The target was the UPF0213 protein Dd703_3334 from Enterobacterales: MTTSTTLWFLYILRTTGGQLYTGITTDVTRRLAQHQAGKGARSLRGKGALALVYHCVVNDRSAALKWEYRVKQLTKKQKERLVQTQPLHVADFFSRLRAD

The starting binder was this nanobody, numbered sequentially along its chain: QVQLVESGGGLVQPGGSLRLSCAASGFSFESEGNVYMGWFRQAPGQGLEAVAAIRLSDGSTYYADSVKGRFTISRDNSKNTLYLQMNSLRAEDTAVYYCAADFRYRGPVVSYKIYWGQGTLVTVSS

Computed backbone of the complex, before any changes:
């Protein structure tokens, strides 16, 4: 690989209390460690152990921001269905919603 | 140790077809329900683009809009091999194509690992 392009990911975490958190990053492992150490999102501090329950590769930062926004607009039930379905790309989940 | 080896790239005319293969070793498609496999591509000077993916447990698939209807991802569990059938090829499909395996681990403390092949060049030119 001679290009210095960075992959972006959309991911979802579940807290011990069952809350779902949506984020984007270039390194899910590092970001999860930051969240677990209390150095990430304030909303995740003090929420106990965090579990990565979904991730997918997205093309770039712009796409990641778009999908993060779209996923954050979903209801808790819709996010749980996304997590249960485990789509290979988050866009596939939204395409299925439209086809209904 | 997981290894992915791509093959099947080459020079093809616009409108033509190619079939890429990705031979996997170090794990079995039949026994690994937590593996998502896919094809990515990188044109010169461009970032990586996710092209297609398949979930090994149930065979569900994803395709980028730019390739829907032209590309088909599939696998042969007995050969431990992933395929990408590329039809109606266009100049903009020219890229190095990479096979990837995304091992997803679940539980209260979760890690994941993505393995990449070395790539196979596809050139679509008249």

All structures and binding changes described here were predicted by computation, not measured.

## Design 1: Tyr62 to Phe, Tyr112 to Phe

Mutating the binder's Tyr62 in CDR2 and Tyr112 in CDR3 to Phe was predicted to be neutral. Phe62 still lay against target Leu88 and His89 and added Asp92, while Phe112 kept target Val28 and His55 and added Phe9. Neither hydroxyl seemed essential, but the starting sequence remained the working design.

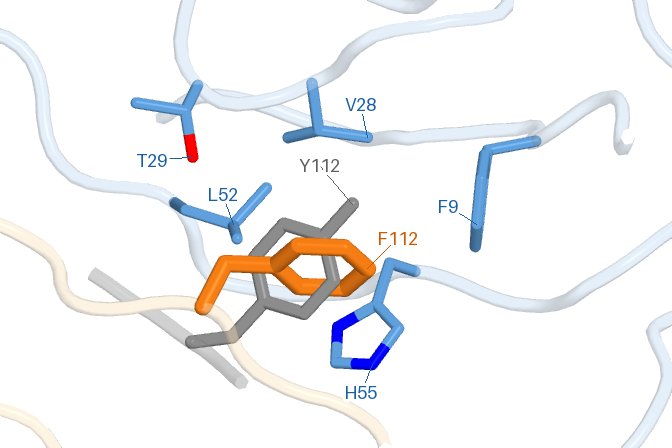
Binder Tyr112 to Phe, with the old side chain gray, the new one orange, and target Phe9, Val28, Leu52 and His55 blue. Dashes in these pictures mark polar contacts in a single prediction; a bond that most other predictions lack is treated as absent in the text.

## Design 2: Arg106 to His

Predicted affinity held steady when CDR3 Arg106 became His. A contact with target Gln86 gave way to one with Val53, including a hydrogen bond to its backbone. This apparently even trade was not kept.

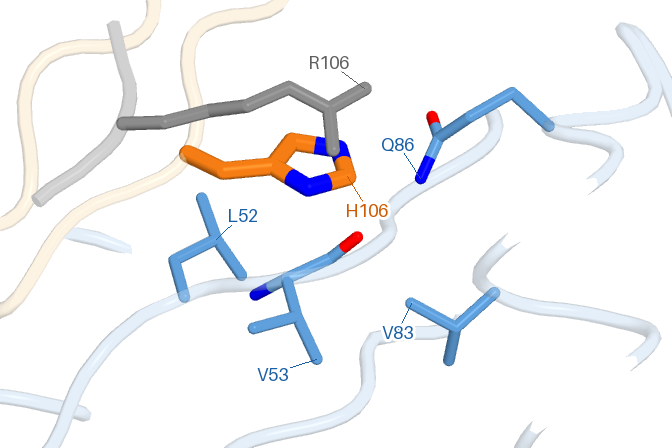
Binder Arg106 to His near target Val53 and Gln86.

## Design 3: Arg104 to Glu, Gly107 to Pro

Arg104 to Glu with Gly107 to Pro, both in CDR3, was predicted to be deleterious. Arg104 had rested against target His55 and hydrogen-bonded to its backbone, while Gly107 grazed target Ala51. The variant could not be placed reliably, so either charge reversal or a stiffened loop may have been responsible.

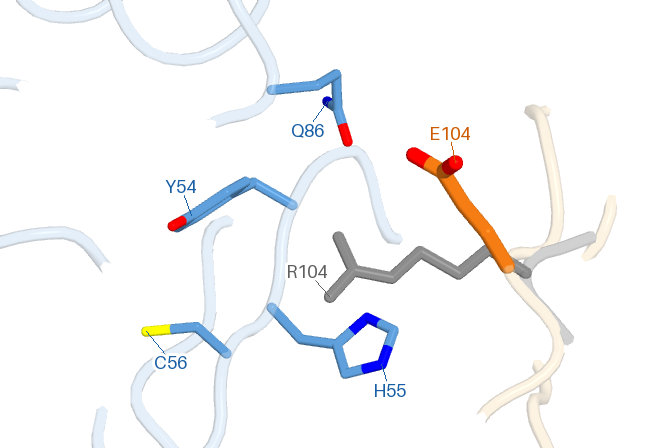
Binder Arg104 to Glu near target His55 and Gln86.

## Design 4: Arg55 to Gly, Arg104 to Trp

Combining Arg55 to Gly with Arg104 to Trp underperformed in silico. In CDR2, Arg55 had donated hydrogen bonds to the backbone of target Thr85 and Gln86. No dependable binding mode emerged, plausibly because both mutations removed arginines that held the target's main chain.

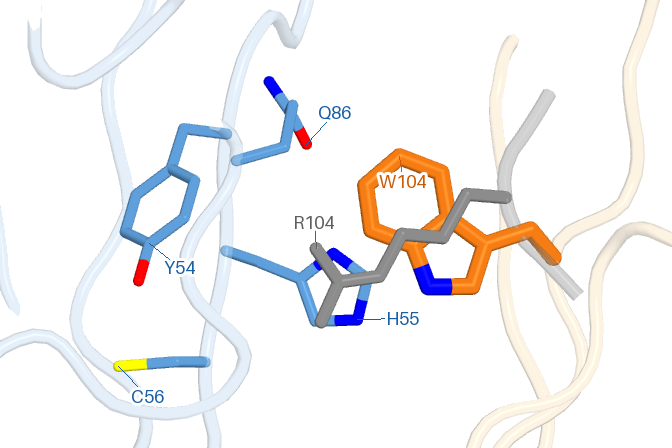
Binder Arg104 to Trp near target His55 and Gln86.

## Design 5: Tyr62 to Thr, Tyr112 to Phe

Tyr62 to Thr with Tyr112 to Phe was predicted to be tolerated, but was not adopted. The smaller Thr62 kept target Leu88 and lost His89, whereas Phe112 added target Phe9 and Leu52. A gain at one site may have masked a loss at the other.

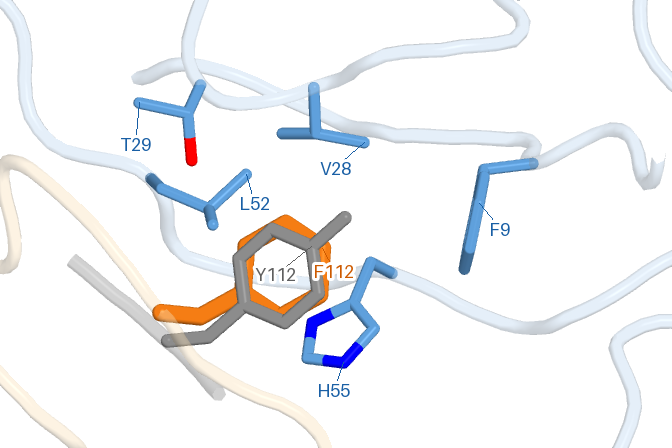
Binder Tyr112 to Phe among target Phe9, Val28, Leu52 and His55.

## Design 6: Met37 to Tyr, Asp102 to Gln

The predicted effect of Met37 to Tyr with Asp102 to Gln was negative. Binder Asp102 had hydrogen-bonded to target His55, while Met37 had no stable contact across the interface. The new complex was uncertain: Gln may have suited the histidine less well, or the bulky Tyr may have disturbed the nanobody itself.

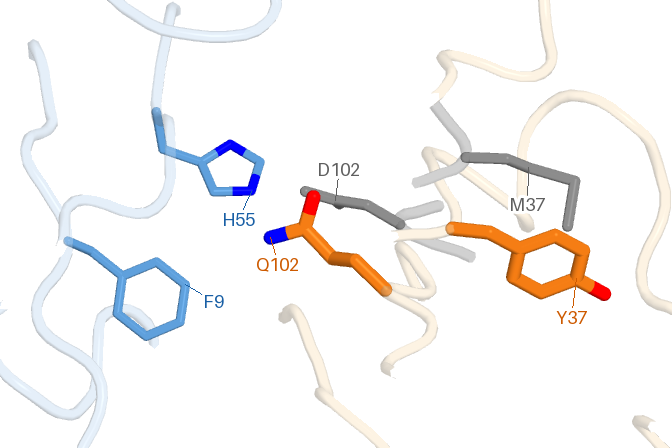
Binder Asp102 to Gln and Met37 to Tyr, with target Phe9 and His55.

## Design 7: Tyr112 to Lys

With Tyr112 to Lys alone, predicted affinity decreased sharply. The ring had leaned on target Val28 and His55. Although the variant had no trustworthy placement, a likely cause was the cost of burying a charge in this largely nonpolar patch.

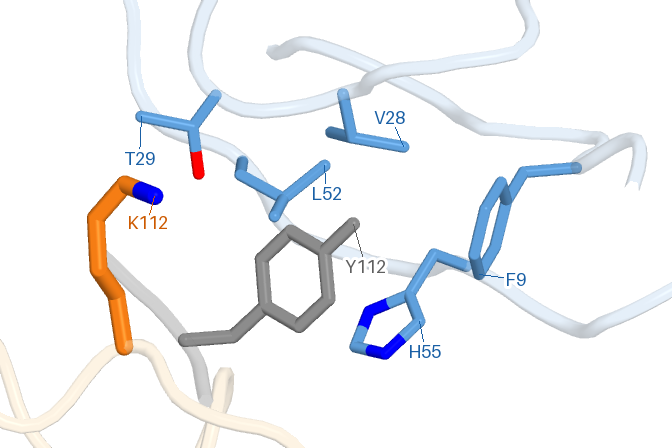
Binder Tyr112 to Lys, overlaid on the earlier pose beside target Phe9, Val28, Leu52 and His55.

## Design 8: Tyr36 to Phe, Val110 to Ile

Tyr36 to Phe with Val110 to Ile roughly matched the working design in silico and was set aside. In CDR1, Phe36 stayed against target Gln86 and Leu88 without the hydrogen bond to the Gln86 backbone, suggesting that bond was dispensable. Binder position 110 exchanged one nonpolar target partner, Leu52, for another, Leu32.

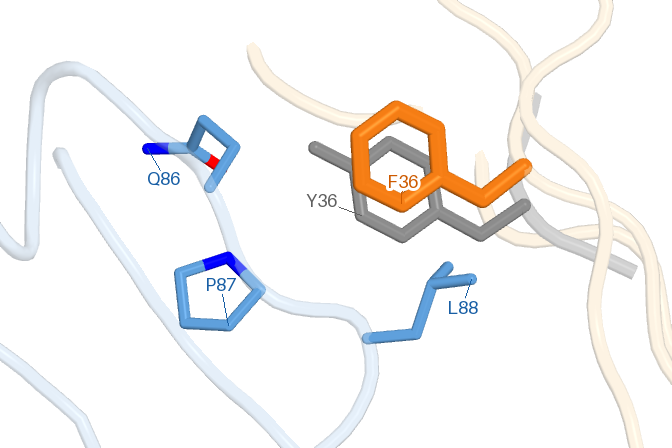
Binder Tyr36 to Phe beside target Gln86, Pro87 and Leu88.

## Design 9: Arg106 to His, Tyr112 to Ile

Pairing Arg106 to His with Tyr112 to Ile was predicted to be neutral, leaving the working design unchanged. His106 found no lasting partner this time. Ile112 contacted target Val28, Leu52 and His55, so this patch seemed to accept nonpolar bulk without an aromatic ring.

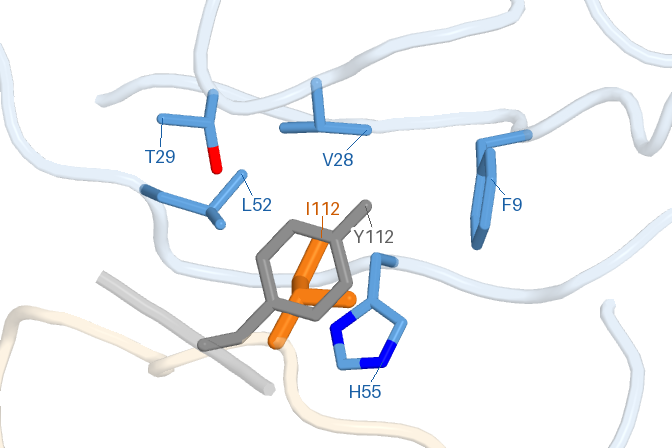
Binder Tyr112 to Ile among target Val28, Leu52 and His55.

## Design 10: Tyr36 to His

Predicted affinity increased with Tyr36 to His, and this became the working design. His36 kept target Leu88 but gave up Gln86, including the backbone hydrogen bond. Elsewhere, binder Arg104 and Tyr112 gained hydrogen bonds to target His55, and the Tyr112 backbone bonded to target Thr29. Since Phe36 had brought no gain in its pairing, the smaller, polar ring may have let CDR3 settle more favorably.

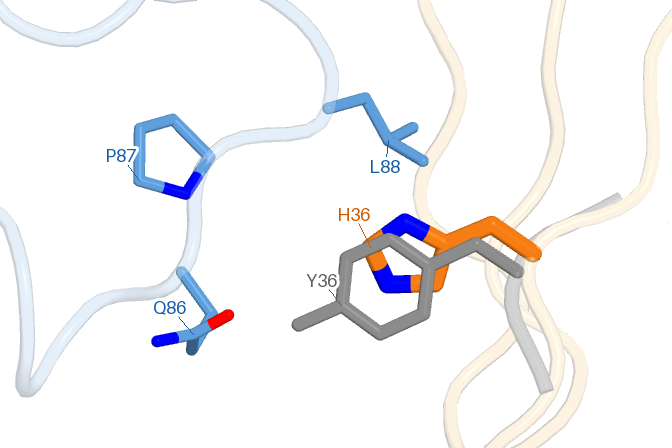
Binder Tyr36 to His beside target Gln86, Pro87 and Leu88.

## Design 11: Ser111 to Gln

Ser111 to Gln had essentially no predicted effect and was not retained. Ser111 had only brushed target Thr29, and the longer Gln made no persistent contact.

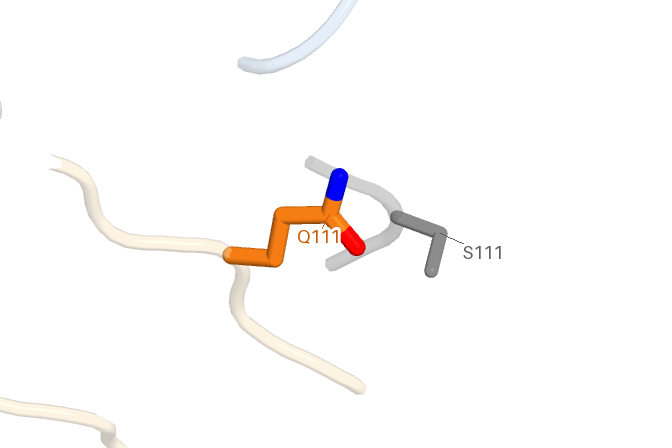
Binder Ser111 to Gln, with the old binder overlaid on the new pose and no target residue close enough to draw.

## Design 12: Ser60 to Ile, Val109 to Leu

Together, Ser60 to Ile and Val109 to Leu were predicted to be damaging. Binder position 60 remained at the fringe of target Leu88, while Leu109 made fuller contact with target Leu32 and reached Leu52. These contacts did not explain the decline.

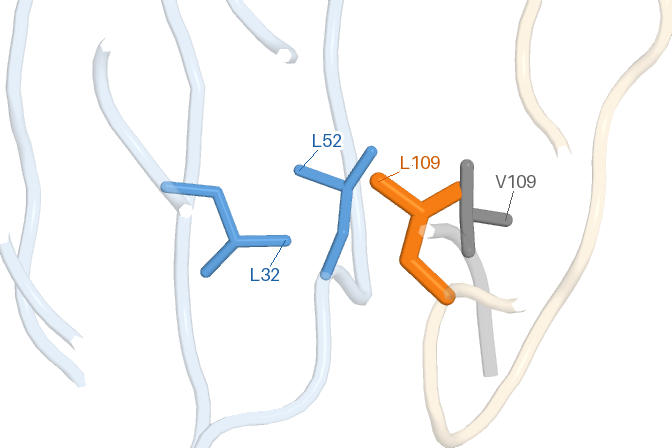
Binder Val109 to Leu beside target Leu32 and Leu52.

## Design 13: Tyr105 to Ile, Tyr112 to Met

Tyr105 to Ile with Tyr112 to Met was predicted to be tolerated, though neither was carried forward. Binder position 105 stayed peripheral. Met112 lost the tyrosine's hydrogen bonds but kept target Phe9, Val28 and His55 and added Leu52, so nonpolar contact may have compensated.

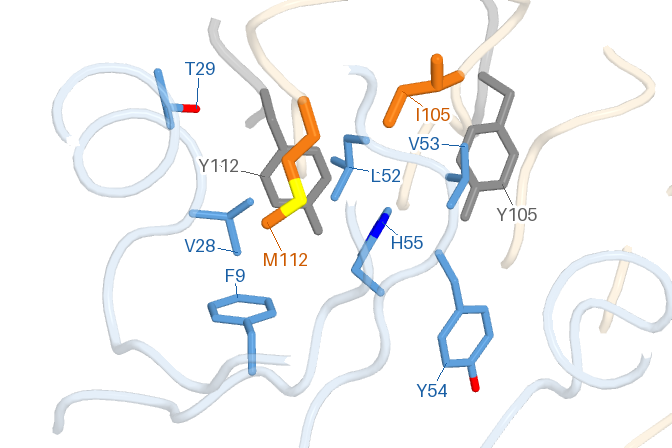
Binder Tyr112 to Met and Tyr105 to Ile, with target Phe9, Val28, Leu52 and His55.

## Design 14: Tyr62 to Arg, Tyr112 to Lys

The design carrying Tyr62 to Arg and Tyr112 to Lys underperformed severely in silico. Charges replaced the rings that had covered target Leu88 and His89 and the patch around Val28, and no reliable complex resulted. Lys112 had been very damaging alone in the predictions, so the part played by Arg62 remained unknown.

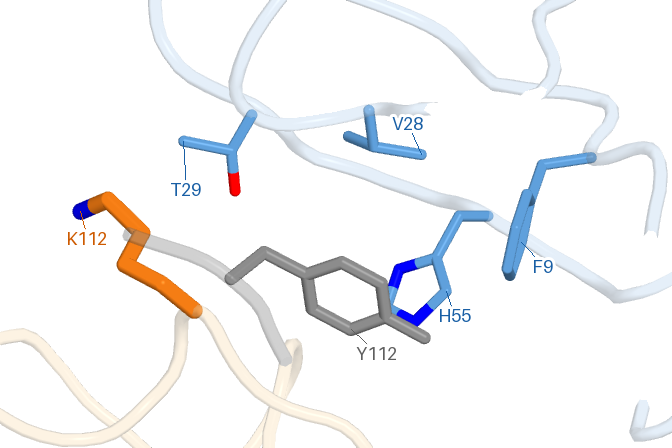
Binder Tyr112 to Lys, overlaid on the earlier pose near target Phe9, Val28, Thr29 and His55.

## Design 15: Lys113 to Glu

Mutating Lys113 to Glu left predicted affinity about level, and the working design stood. Neither side chain engaged the target consistently, which probably made the charge reversal harmless. A new contact between binder Val109 and target Leu32 brought no evident benefit.

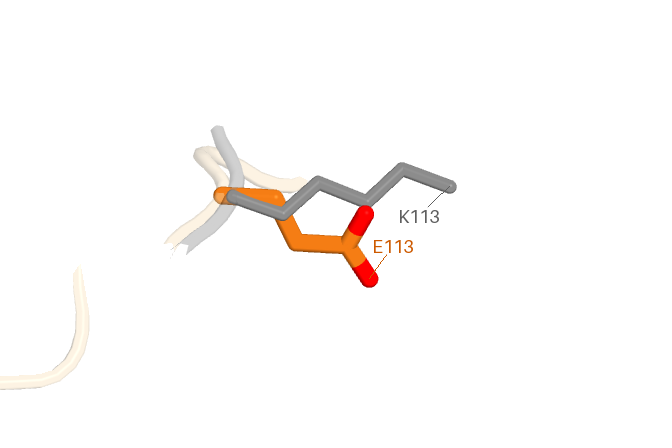
Binder Lys113 to Glu, with no target residue close enough to draw.

## Design 16: Glu32 to Tyr, Tyr112 to Phe

Glu32 to Tyr with Tyr112 to Phe was predicted to be beneficial, and both entered the working design. Binder position 32, in CDR1, had no regular target partner before or after. Phe112 shed the hydrogen bonds to target Thr29 and His55 but nestled among Phe9, Val28, Leu52 and His55. That nonpolar fit may have helped, yet earlier pairings with Phe112 had been neutral, so neither mutation could be credited alone.

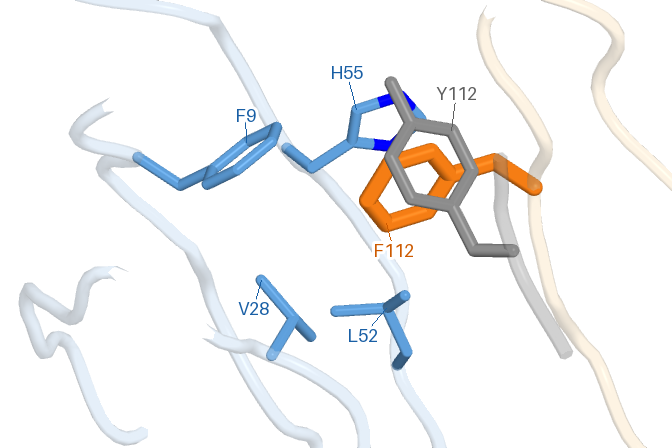
Binder Tyr112 to Phe among target Phe9, Val28, Leu52 and His55, with the old binder overlaid on the new pose.

## Design 17: Arg106 to Thr, Val110 to Gly

The predicted effect of Arg106 to Thr with Val110 to Gly was strongly positive, and both were carried forward. Their own contacts hardly changed: position 106 had no stable partner, and position 110 still skimmed target Leu52. However, neighboring binder Val109 gained a backbone-to-backbone hydrogen bond with Leu52. Glycine's flexibility may have let CDR3 approach that target strand, although the two mutations were not tested separately.

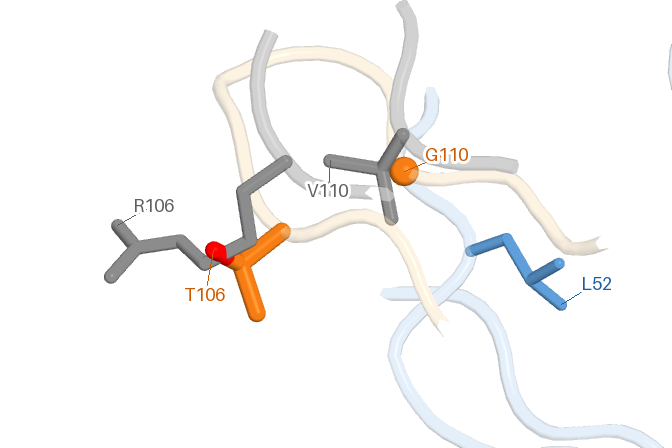
Binder Val110 to Gly and Arg106 to Thr, with target Leu52.

## Design 18: Arg104 to Phe, Gly110 to Ile

After Arg104 to Phe and Gly110 to Ile, predicted affinity decreased steeply. Phe104 touched target Leu52, Val53, His55 and Gln86 but could not replace the arginine's hydrogen bonds, and Ile110 met target Leu32. The binder shifted, losing the hydrogen bonds from its Val109 to target Leu52 and its Gln42 to target Thr5, along with its Trp116 contact with target Met1. Added nonpolar contact apparently could not repay these losses.

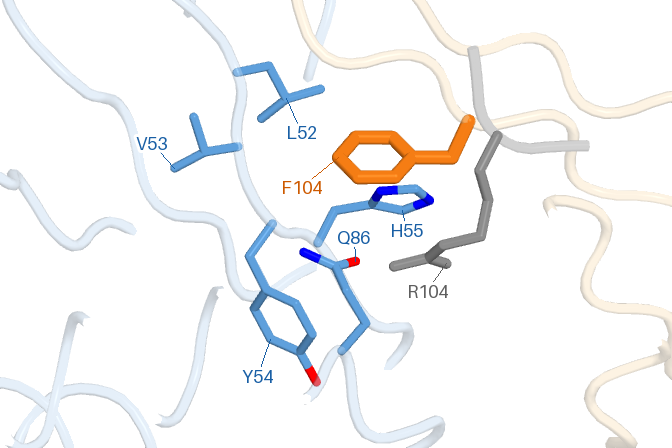
Binder Arg104 to Phe near target Leu52, Val53, His55 and Gln86.

## What the predictions favored

Design 17 was the best overall and far outperformed the start in silico. It carried Glu32 to Tyr, Tyr36 to His, Arg106 to Thr, Val110 to Gly and Tyr112 to Phe: QVQLVESGGGLVQPGGSLRLSCAASGFSFESYGNVHMGWFRQAPGQGLEAVAAIRLSDGSTYYADSVKGRFTISRDNSKNTLYLQMNSLRAEDTAVYYCAADFRYTGPVGSFKIYWGQGTLVTVSS

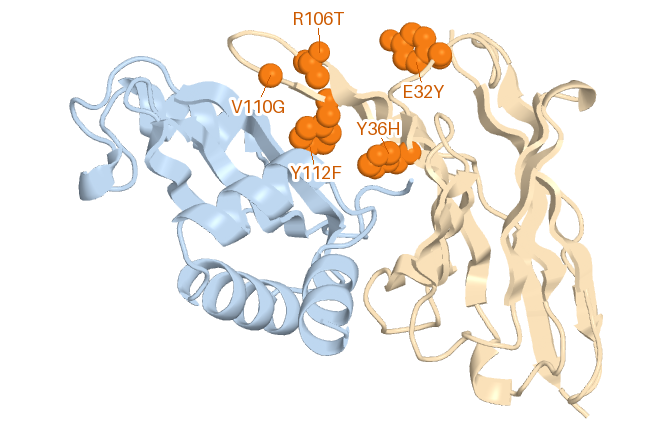
The final complex, with the target pale blue, the binder pale orange and the mutated side chains as orange spheres.

The confidently modelled interface centered on target His55, held by hydrogen bonds from binder Asp102 and Arg104. Beside it, the predictions favored an uncharged, hydrophobic side chain such as Phe at binder position 112, facing target Phe9, Val28 and Leu52. They also favored a CDR3 that could bond its Val109 backbone to target Leu52, as seen with Thr106 and Gly110 together.

At the target loop around Leu88, the preferred binder offered a compact His36, with Arg55 bonding to the loop's backbone and Tyr62 supplying a more replaceable contact. The unmutated framework completed the interface, including Phe40 against target Val57 and Trp116 against target Met1 and Leu7.

The clearest thing to avoid was Lys at binder position 112. Every design that replaced Arg55, Asp102 or Arg104 also lost predicted affinity, though always with two mutations at once. Extra nonpolar bulk at positions 109 and 110 never came with a predicted gain.